Researcher: What surface of the target does this nanobody cover?

Modeller: Mostly strands and neighbouring loops of a bacterial CENP-V/GFA domain-containing protein, where hydrophobic side chains lie among polar and charged ones. All structures and changes in binding discussed here are computed, not measured.

Researcher: The target sequence is: MSIKKGSCLCGEVHFEVEGDFESFFLCHCGRCRKDTGSSHAANLFSSSATLRWLTGQDKVKVFTLPSTLHTKSFCSVCGSALPNIQMEGDLLVVPAGSLDSELFFKPNAHINISGKAEWDQDFETLPKIDNDPVNA

The starting nanobody, numbered sequentially rather than by an antibody scheme, is: DVQLVESGGGLVQPGGSLRLSCAASGFTFGVWLMGWFRQAPGKEREFIGSILIDVGKTFYAVSEKGRFTISRDNSKNTLYLQMNSLRPEDTAVYYCAALDSSEDGYRLYWGQGTLVTVSS

Here is the predicted structure of the unmutated complex.
Amino acid sequence: MSIKKGSCLCGEVHFEVEGDFESFFLCHCGRCRKDTGSSHAANLFSSSATLRWLTGQDKVKVFTLPSTLHTKSFCSVCGSALPNIQMEGDLLVVPAGSLDSELFFKPNAHINISGKAEWDQDFETLPKIDNDPVNA
Amino acid sequence: DVQLVESGGGLVQPGGSLRLSCAASGFTFGVWLMGWFRQAPGKEREFIGSILIDVGKTFYAVSEKGRFTISRDNSKNTLYLQMNSLRPEDTAVYYCAALDSSEDGYRLYWGQGTLVTVSS
């Protein structure tokens, strides 16, 4: 059994996931783009792993979009995305960026590609810069 | 709604083989991933592996040692688990699962399970 650790941006929330992730998808639907403010949501899924909050559980907020199953969990202090449990405990969803441990698990696929933003193309051909653009 | 029915479980001797089937019905646009899990008595549910429905690519749990193979028959909407070189430790209820991602969010469907018993 592997253990992965994660945290929110401000450090108020820390968590562990013990067990295996079964899948890792990059979802490009409009709700995922709104949720993350990005081209896609990068989520890991497990129906066999256990989530444990180490610190800051009282600062975890959960939002479910009315009339849908779209759910996000986030730190109430800094807003960063955190794991959530859906389907009455049967599905753990972990934002990949919330993990501090090395994952060693590549995404399985892009999903909902019909919902891609028009600017979500050809990322690998863009110039790759090793410094923070703000300092330039 | 998606319904999943497993079959092919039963009693098998150590070293034997079984092929489990998962028949999917009510299959709707949006289901891309199906997979196999198992749960032995008194233990946590264990992931075995999964398959992307449209492209047929398979993924296995890190602990999987190559004795089990997942495949799919697109013409029959049926998922298979081929289990070889079975051991008493493989005794469990085996479950088929499907993951749907629609505009409403994520939805996970489970079958009822099929019992596999490995003993002499």
């Amino acid at each position: 059994m592997s253990i992965k650790k994660g945290s929110c941006l401000c450090g108020e929330v820390h968590f562990e996931v013990e067990g295996d992730f079964e899948s890792f998808f990059l979802c490009h639907c409009g709700r995922c783009r709104k949720d993350t403010g990005s081209s896609h949501a990068a989520n890991l899924f497990s129906s066999s792993a256990t989530l444990r909050w180490l610190t800051g559980q009282d600062k975890v907020k959960v939002f479910t979009l009315p009339s849908t199953l779209h759910t996000k969990s986030f730190c109430s202090v800094c807003g960063s995305a955190l794991p959530n449990i859906q389907m009455e405990g049967d599905l753990l969803v972990v934002p990949a960026g919330s993990l501090d441990s090395e994952l060693f698990f590549k995404p399985n696929a892009h999903i909902n590609i019909s919902g891609k933003a028009e600017w979500d193309q050809d990322f690998e051909t863009l110039p790759k810069i090793d410094n923070d653009p703000v300092n330039a | 709604d998606v319904q999943l029915v497993e079959s092919g479980g039963g009693l098998v001797q150590p070293g034997g083989s079984l092929r489990l089937s998962c028949a999917a019905s009510g299959f709707t646009f949006g289901v891309w991933l199906m997979g196999w899990f198992r749960q032995a008595p008194g233990k946590e549910r264990e992931f075995i592996g999964s398959i992307l429905i449209d492209v047929g690519k398979t993924f296995y749990a890190v602990s999987e040692k190559g004795r089990f193979t997942i495949s799919r028959d697109n013409s029959k909407n049926t998922l298979y688990l081929q289990m070889n070189s079975l051991r008493p430790e493989d005794t469990a209820v085996y479950y088929c699962a499907a993951l749907d991602s629609s505009e409403d969010g994520y939805r996970l469907y489970w079958g009822q399970g099929t019992l596999v018993t490995v003993s002499s």

Taking that as the reference, what does E103D in CDR3 do?

Modeller: The variant ranks about the same, so the reference stays. Binder residue 103 hydrogen-bonds to target Arg31 through its backbone either way, which probably makes the shorter side chain unimportant.

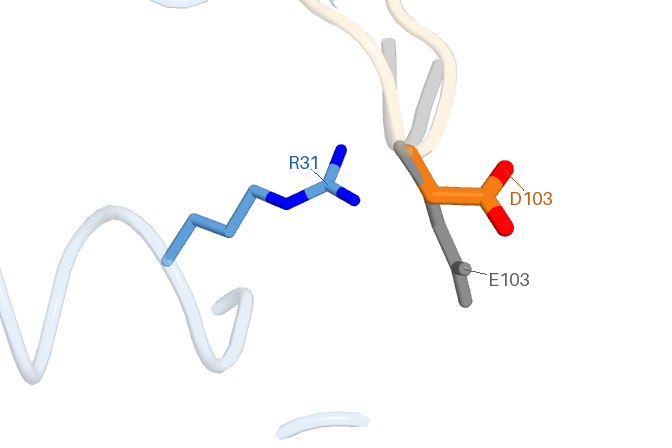
E103D beside target Arg31, with the old side chain gray, the new one orange and the target blue. Each close-up shows one of several predicted models, with close polar atoms joined by dashes; only those that persist from model to model count as bonds in the text.

Researcher: What about L108R, also in CDR3?

Modeller: It ranks higher and becomes the reference. Leucine only grazes target Ser47, Met87, Asp90 and Leu91, whereas arginine forms a salt bridge with target Glu22 and a hydrogen bond to Ser47. A long, positive side chain appears to suit this acidic area.

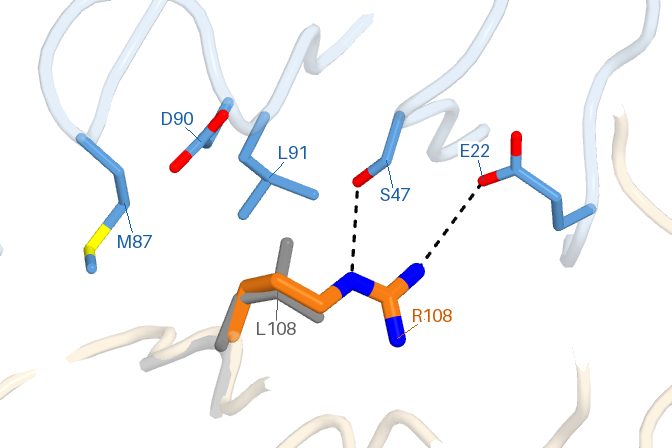
L108R with target Glu22, Ser47, Met87, Asp90 and Leu91.

Researcher: And W32R in CDR1, together with R108L?

Modeller: That is a poorer predicted binder. Binder Trp32 rests against target Ile111, but arginine there finds no lasting partner. Leu108 trades the bonds to target Glu22 and Ser47 for packing against Met87 and Asp90. Either loss could contribute.

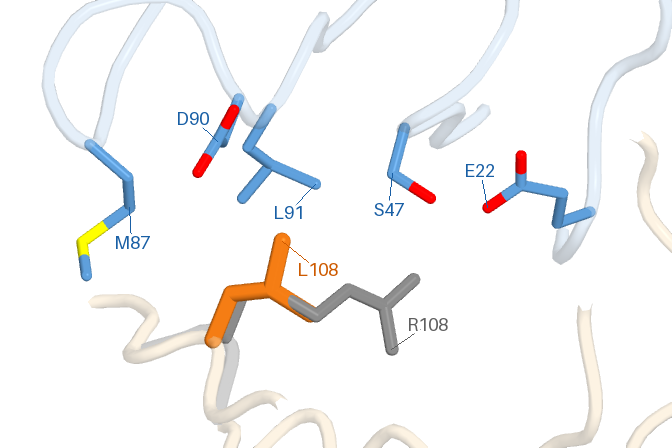
R108L with target Glu22, Ser47, Met87 and Asp90.

Researcher: How does L99F in CDR3 fare?

Modeller: It ranks lower. Binder Leu99 sits against target Phe45 and Leu91, and phenylalanine keeps both while adding Phe25. Those contacts don't explain the drop, though the rigid ring may fit less comfortably.

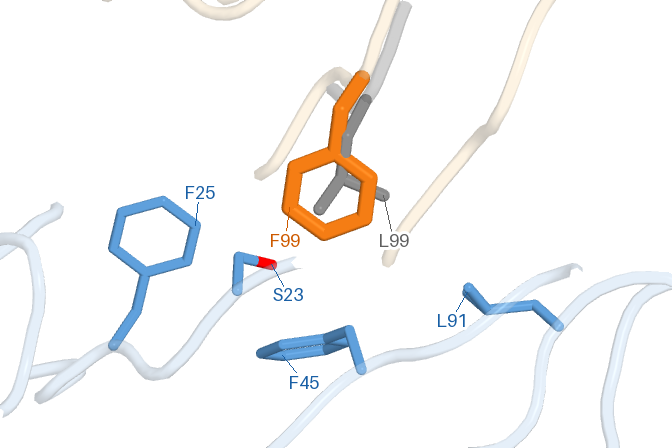
L99F among target Phe25, Phe45 and Leu91.

Researcher: What happens with S50R in CDR2?

Modeller: The variant ranks far lower. Serine just brushes target Glu22, while arginine hydrogen-bonds to its backbone and lies against target Asn108. Binder Phe59 loses its own contact with that asparagine, so the long arginine may be displacing a useful neighbour.

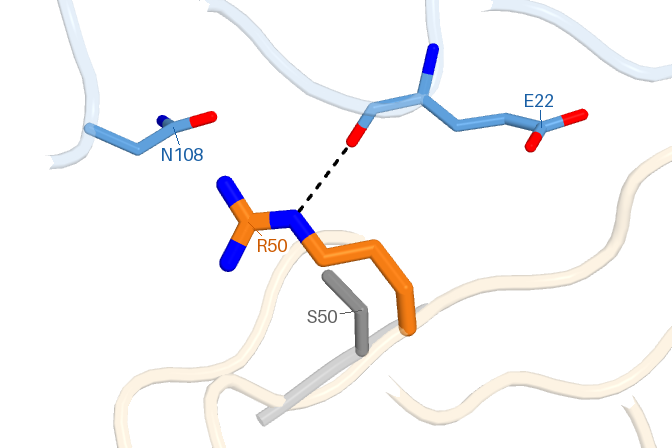
S50R with target Glu22 and Asn108.

Researcher: Suppose V31I in CDR1 comes with R108L.

Modeller: The pair ranks lower. Neither valine nor isoleucine at binder position 31 holds a target contact. The likelier cause is Leu108, which gives up the salt bridge to target Glu22 and the hydrogen bond to Ser47.

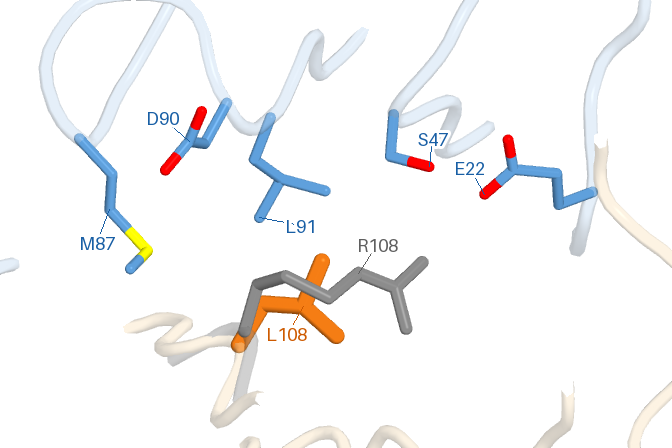
R108L beside target Glu22, Ser47 and Leu91.

Researcher: What does S101A in CDR3 give?

Modeller: A better predicted binder, so the reference now carries Ala101 and Arg108. Ser101 hydrogen-bonds to target Asn112 in the starting design, but once Arg108 is present it only skims Ile111 and Asn112. Alanine bonds to Asn112 through its backbone. Dropping the hydroxyl may let the loop settle more favourably.

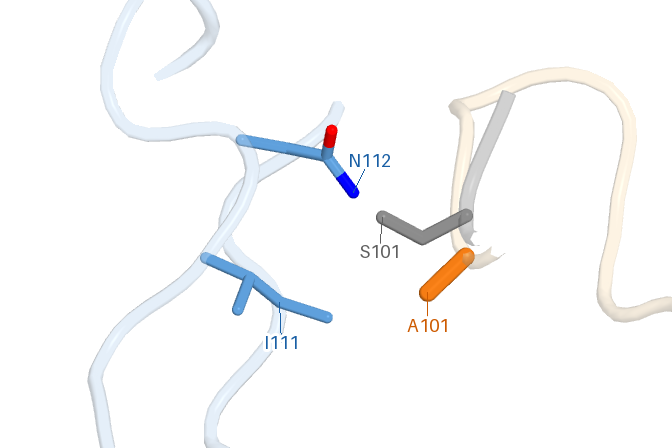
S101A with target Ile111 and Asn112.

Researcher: And L99F combined with R108L?

Modeller: This ranks lower than the new reference. Phe99 touches the same target residues as leucine now does: Phe25, Phe45 and Leu91. Leu108 loses the bonds to target Glu22 and Ser47, and binder Asp104 loses its salt bridge with target Arg31. Binder Tyr106 gains contact with target Leu91, apparently too little to compensate.

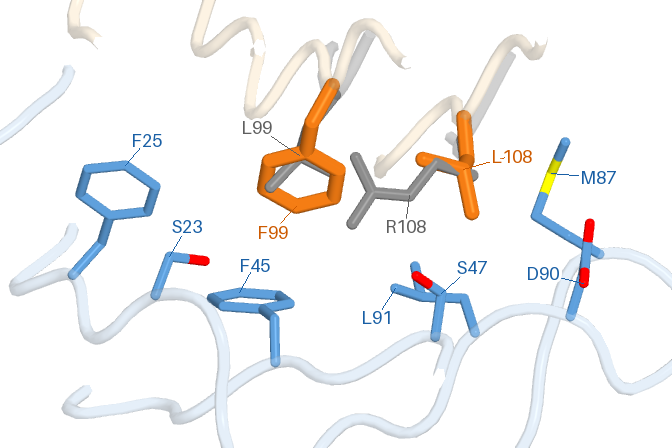
L99F and R108L with target Phe25, Phe45, Ser47 and Leu91.

Researcher: How about A101M with R108L?

Modeller: The ranking is essentially unchanged, and the reference stays. Methionine keeps the backbone bond to target Asn112 and adds hydrophobic packing against Phe25 and Ile111. That may offset the loss of Arg108's polar bonds and of binder Leu99's contacts with target Phe25 and Leu91, but this variant doesn't isolate methionine's effect.

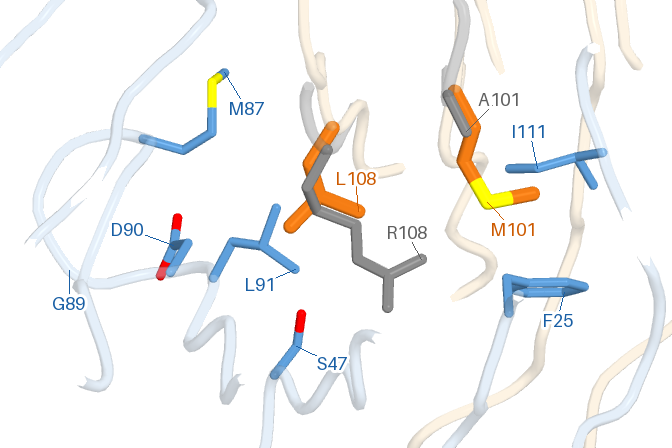
A101M and R108L with target Phe25, Met87, Asp90 and Ile111.

Researcher: What comes of L99W?

Modeller: It is a much poorer predicted binder. Leucine nestles among target Phe25, Phe45 and Leu91, whereas the tryptophan variant cannot be placed on the target with confidence. There are no new contacts to interpret, but the large indole plausibly doesn't fit.

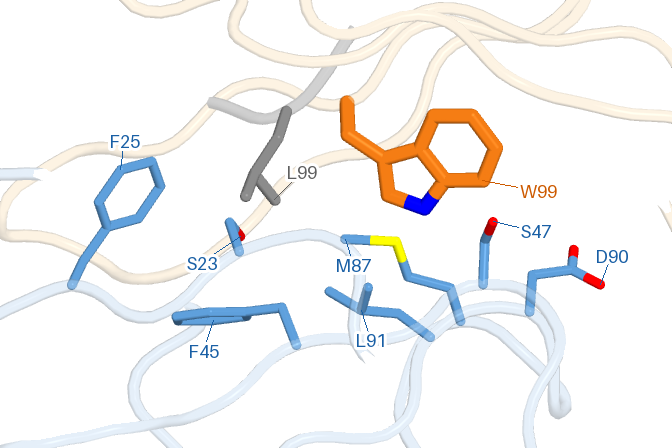
L99W with target Phe25, Phe45 and Leu91.

Researcher: Take A101S and D104H together, both in CDR3.

Modeller: They rank lower. His104 keeps the backbone hydrogen bonds with target Leu69 and His70 but loses aspartate's salt bridge to Arg31, and Ser101 loses the bond to target Asn112. Binder Leu99, Glu103 and Tyr106 also let go of target Phe25, Cys29 and Asn43, respectively. The disturbance seems to spread along the loop, and neither substitution can be blamed alone.

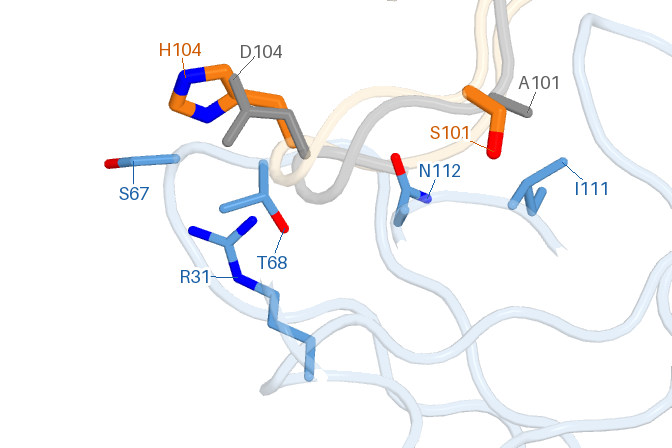
A101S and D104H with target Arg31, Ile111 and Asn112.

Researcher: And S102T with R108Y, in the same loop?

Modeller: That variant ranks far lower. Binder residue 102 hardly reaches target Asn112 in either form. Tyr108 hydrogen-bonds to target Glu22 and leans on Ser47, but being neutral it cannot make the salt bridge. Binder Phe37 also loses target Ser47, and binder Leu99 loses target Leu91. Lost charge and an awkward ring may both matter, although threonine could contribute.

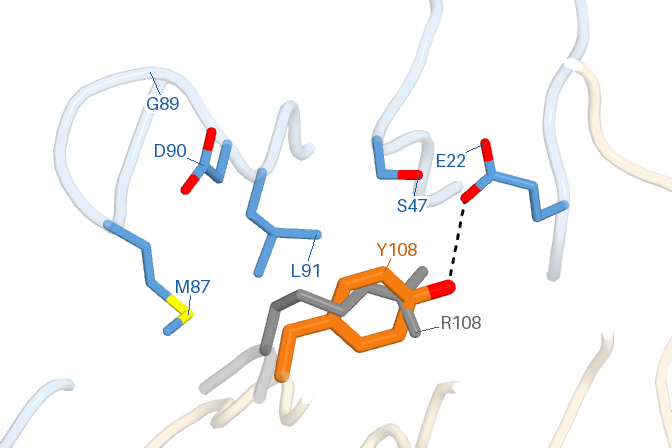
R108Y with target Glu22, Ser47 and Leu91.

Researcher: What does Y106G in CDR3 do?

Modeller: It makes a far poorer predicted binder. Tyr106 hydrogen-bonds to target Asn43 and lies against Phe45 and Val93, while with glycine no reliable bound arrangement emerges. Removing the ring probably leaves that hydrophobic surface uncovered and loosens the loop.

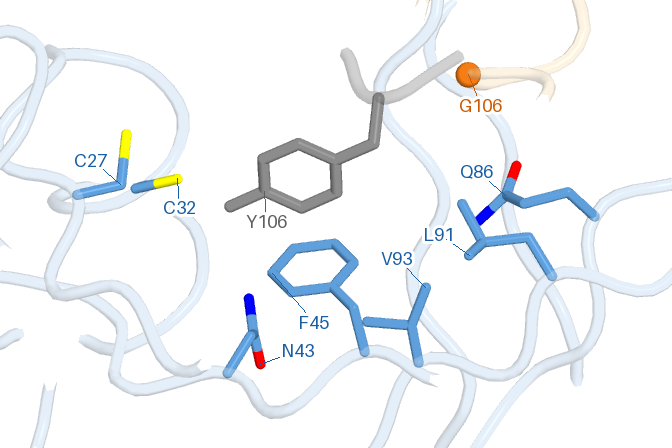
Y106G with target Asn43, Phe45 and Val93.

Researcher: And Y106F?

Modeller: It ranks about level with the reference, which keeps tyrosine. Phenylalanine loses target Asn43 and Val93, but stays against Phe45 and gains a backbone hydrogen bond to Gln86. Set beside glycine, this suggests that the ring matters more than the hydroxyl.

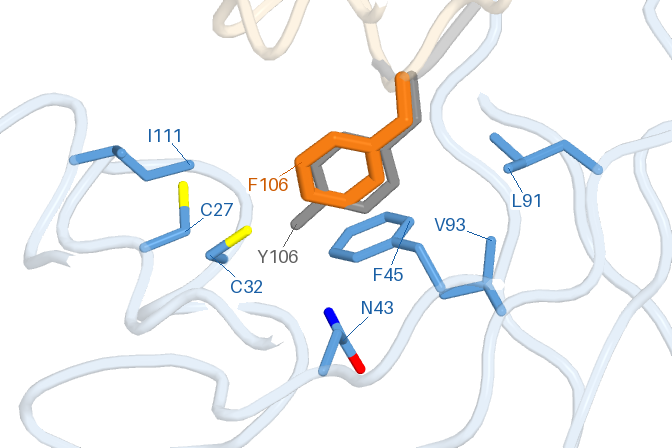
Y106F beside target Asn43, Phe45 and Val93.

Researcher: What about the neighbouring substitutions G105L and Y106M?

Modeller: Together they rank much lower. Gly105 lightly touches target Leu69 and His70, while leucine holds no contact. Met106 gives up tyrosine's partners and merely brushes target Gln86. Binder Leu99 also comes away from target Phe45 and Leu91, and binder Glu103 from target Arg31. Losing the ring, losing glycine's backbone freedom, or both may reshape CDR3.

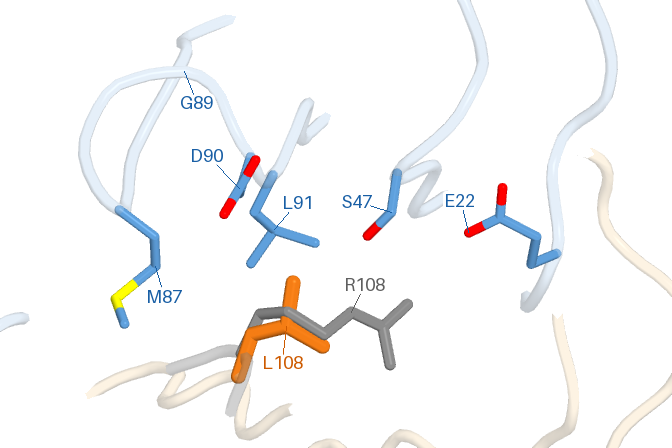
R108L with target Glu22, Ser47, Met87 and Asp90.

Researcher: Before moving on from that reference, what about W32A with R108L, the variant that precedes the G105L and Y106M pair?

Modeller: It ranks lower. Binder Trp32 only grazes target Asn112 here, and alanine has no stable contact. Leu108 again gives up the bonds to target Glu22 and Ser47, and binder Leu99 loses target Phe25 and Leu91. Losing arginine could account for the drop, leaving alanine's effect uncertain.

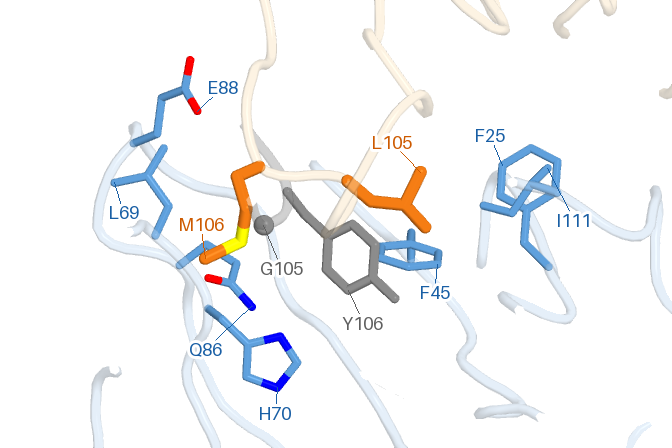
G105L and Y106M with target Phe45, Leu69, His70 and Gln86.

Researcher: How does W32A fare with S50H?

Modeller: It is a better predicted binder, and both substitutions enter the reference. Ala32 now rests against target Phe25, replacing tryptophan's faint contact with Asn112. His50 hydrogen-bonds to the backbone of target Glu22, which serine scarcely reaches. Arginine makes that bond too, so the bond alone is no explanation. Histidine may suit because it leaves binder Phe59 against target Asn108, but the two substitutions cannot be credited separately.

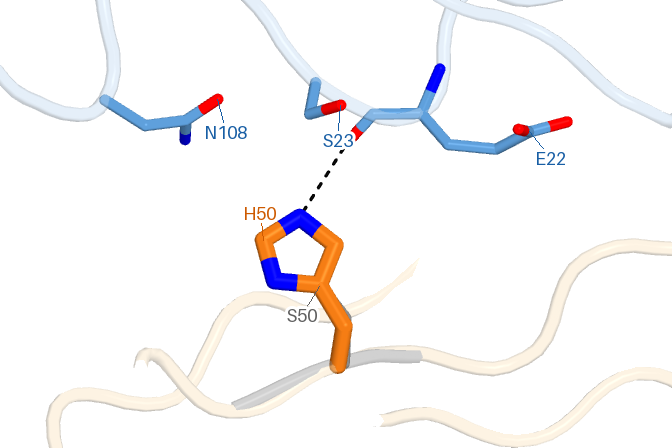
S50H with target Glu22, Ser23 and Asn108.

Researcher: What does L99F do in this reference?

Modeller: It ranks far lower. Phenylalanine retains target Phe25, Phe45 and Leu91, but binder Ala32 loses Phe25, binder Arg107 loses its salt bridge to target Glu88, and binder Arg108 loses Leu91. The extra bulk seems to be accommodated at the expense of other contacts.

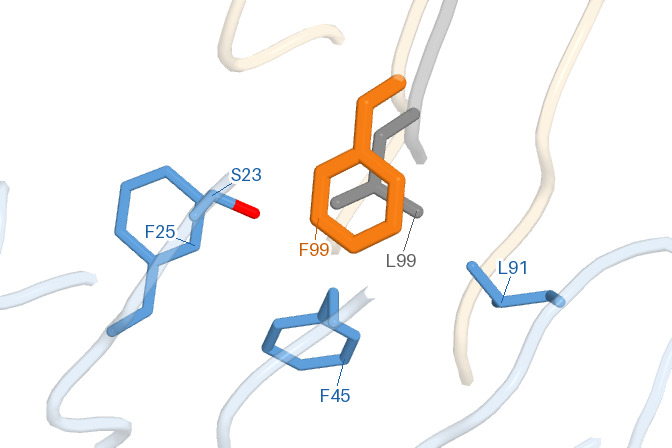
L99F with target Ser23, Phe25, Phe45 and Leu91.

Researcher: Which design is best overall?

Modeller: The one carrying W32A, S50H, S101A and L108R. It ranks far higher than the start, and its interface is predicted with confidence.

Its sequence is: DVQLVESGGGLVQPGGSLRLSCAASGFTFGVALMGWFRQAPGKEREFIGHILIDVGKTFYAVSEKGRFTISRDNSKNTLYLQMNSLRPEDTAVYYCAALDASEDGYRRYWGQGTLVTVSS

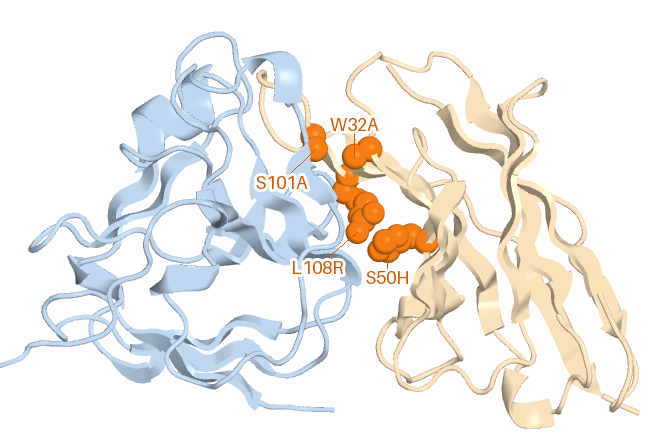
The whole final complex, with the target pale blue, the binder pale orange and side chains that differ from the start as orange spheres.

Researcher: So what does this target want from a binder?

Modeller: The predictions favor a closely fitted hydrophobic centre with complementary charges around it. Binder Leu99 suits target Phe25, Phe45 and Leu91, and an aromatic ring at binder position 106, tyrosine or phenylalanine, covers Phe45. Binder Leu33 and Leu52 also meet Phe25, though no variant probes them.

Around that centre, binder Arg108 is favored for reaching target Glu22 and Ser47. Binder Asp104 pairs with target Arg31, and binder Arg107 with target Glu88, though their separate worth is unknown. Alanine is preferred to serine at binder position 101, and Ala32 and His50 are favored as a pair. At binder position 103, which bonds through its backbone, either acidic residue serves.

The predictions argue against aromatic bulk at binder position 99, arginine at 50, removing the ring at 106 and giving up the positive charge at 108. They favor added contacts that leave the neighbouring ones intact.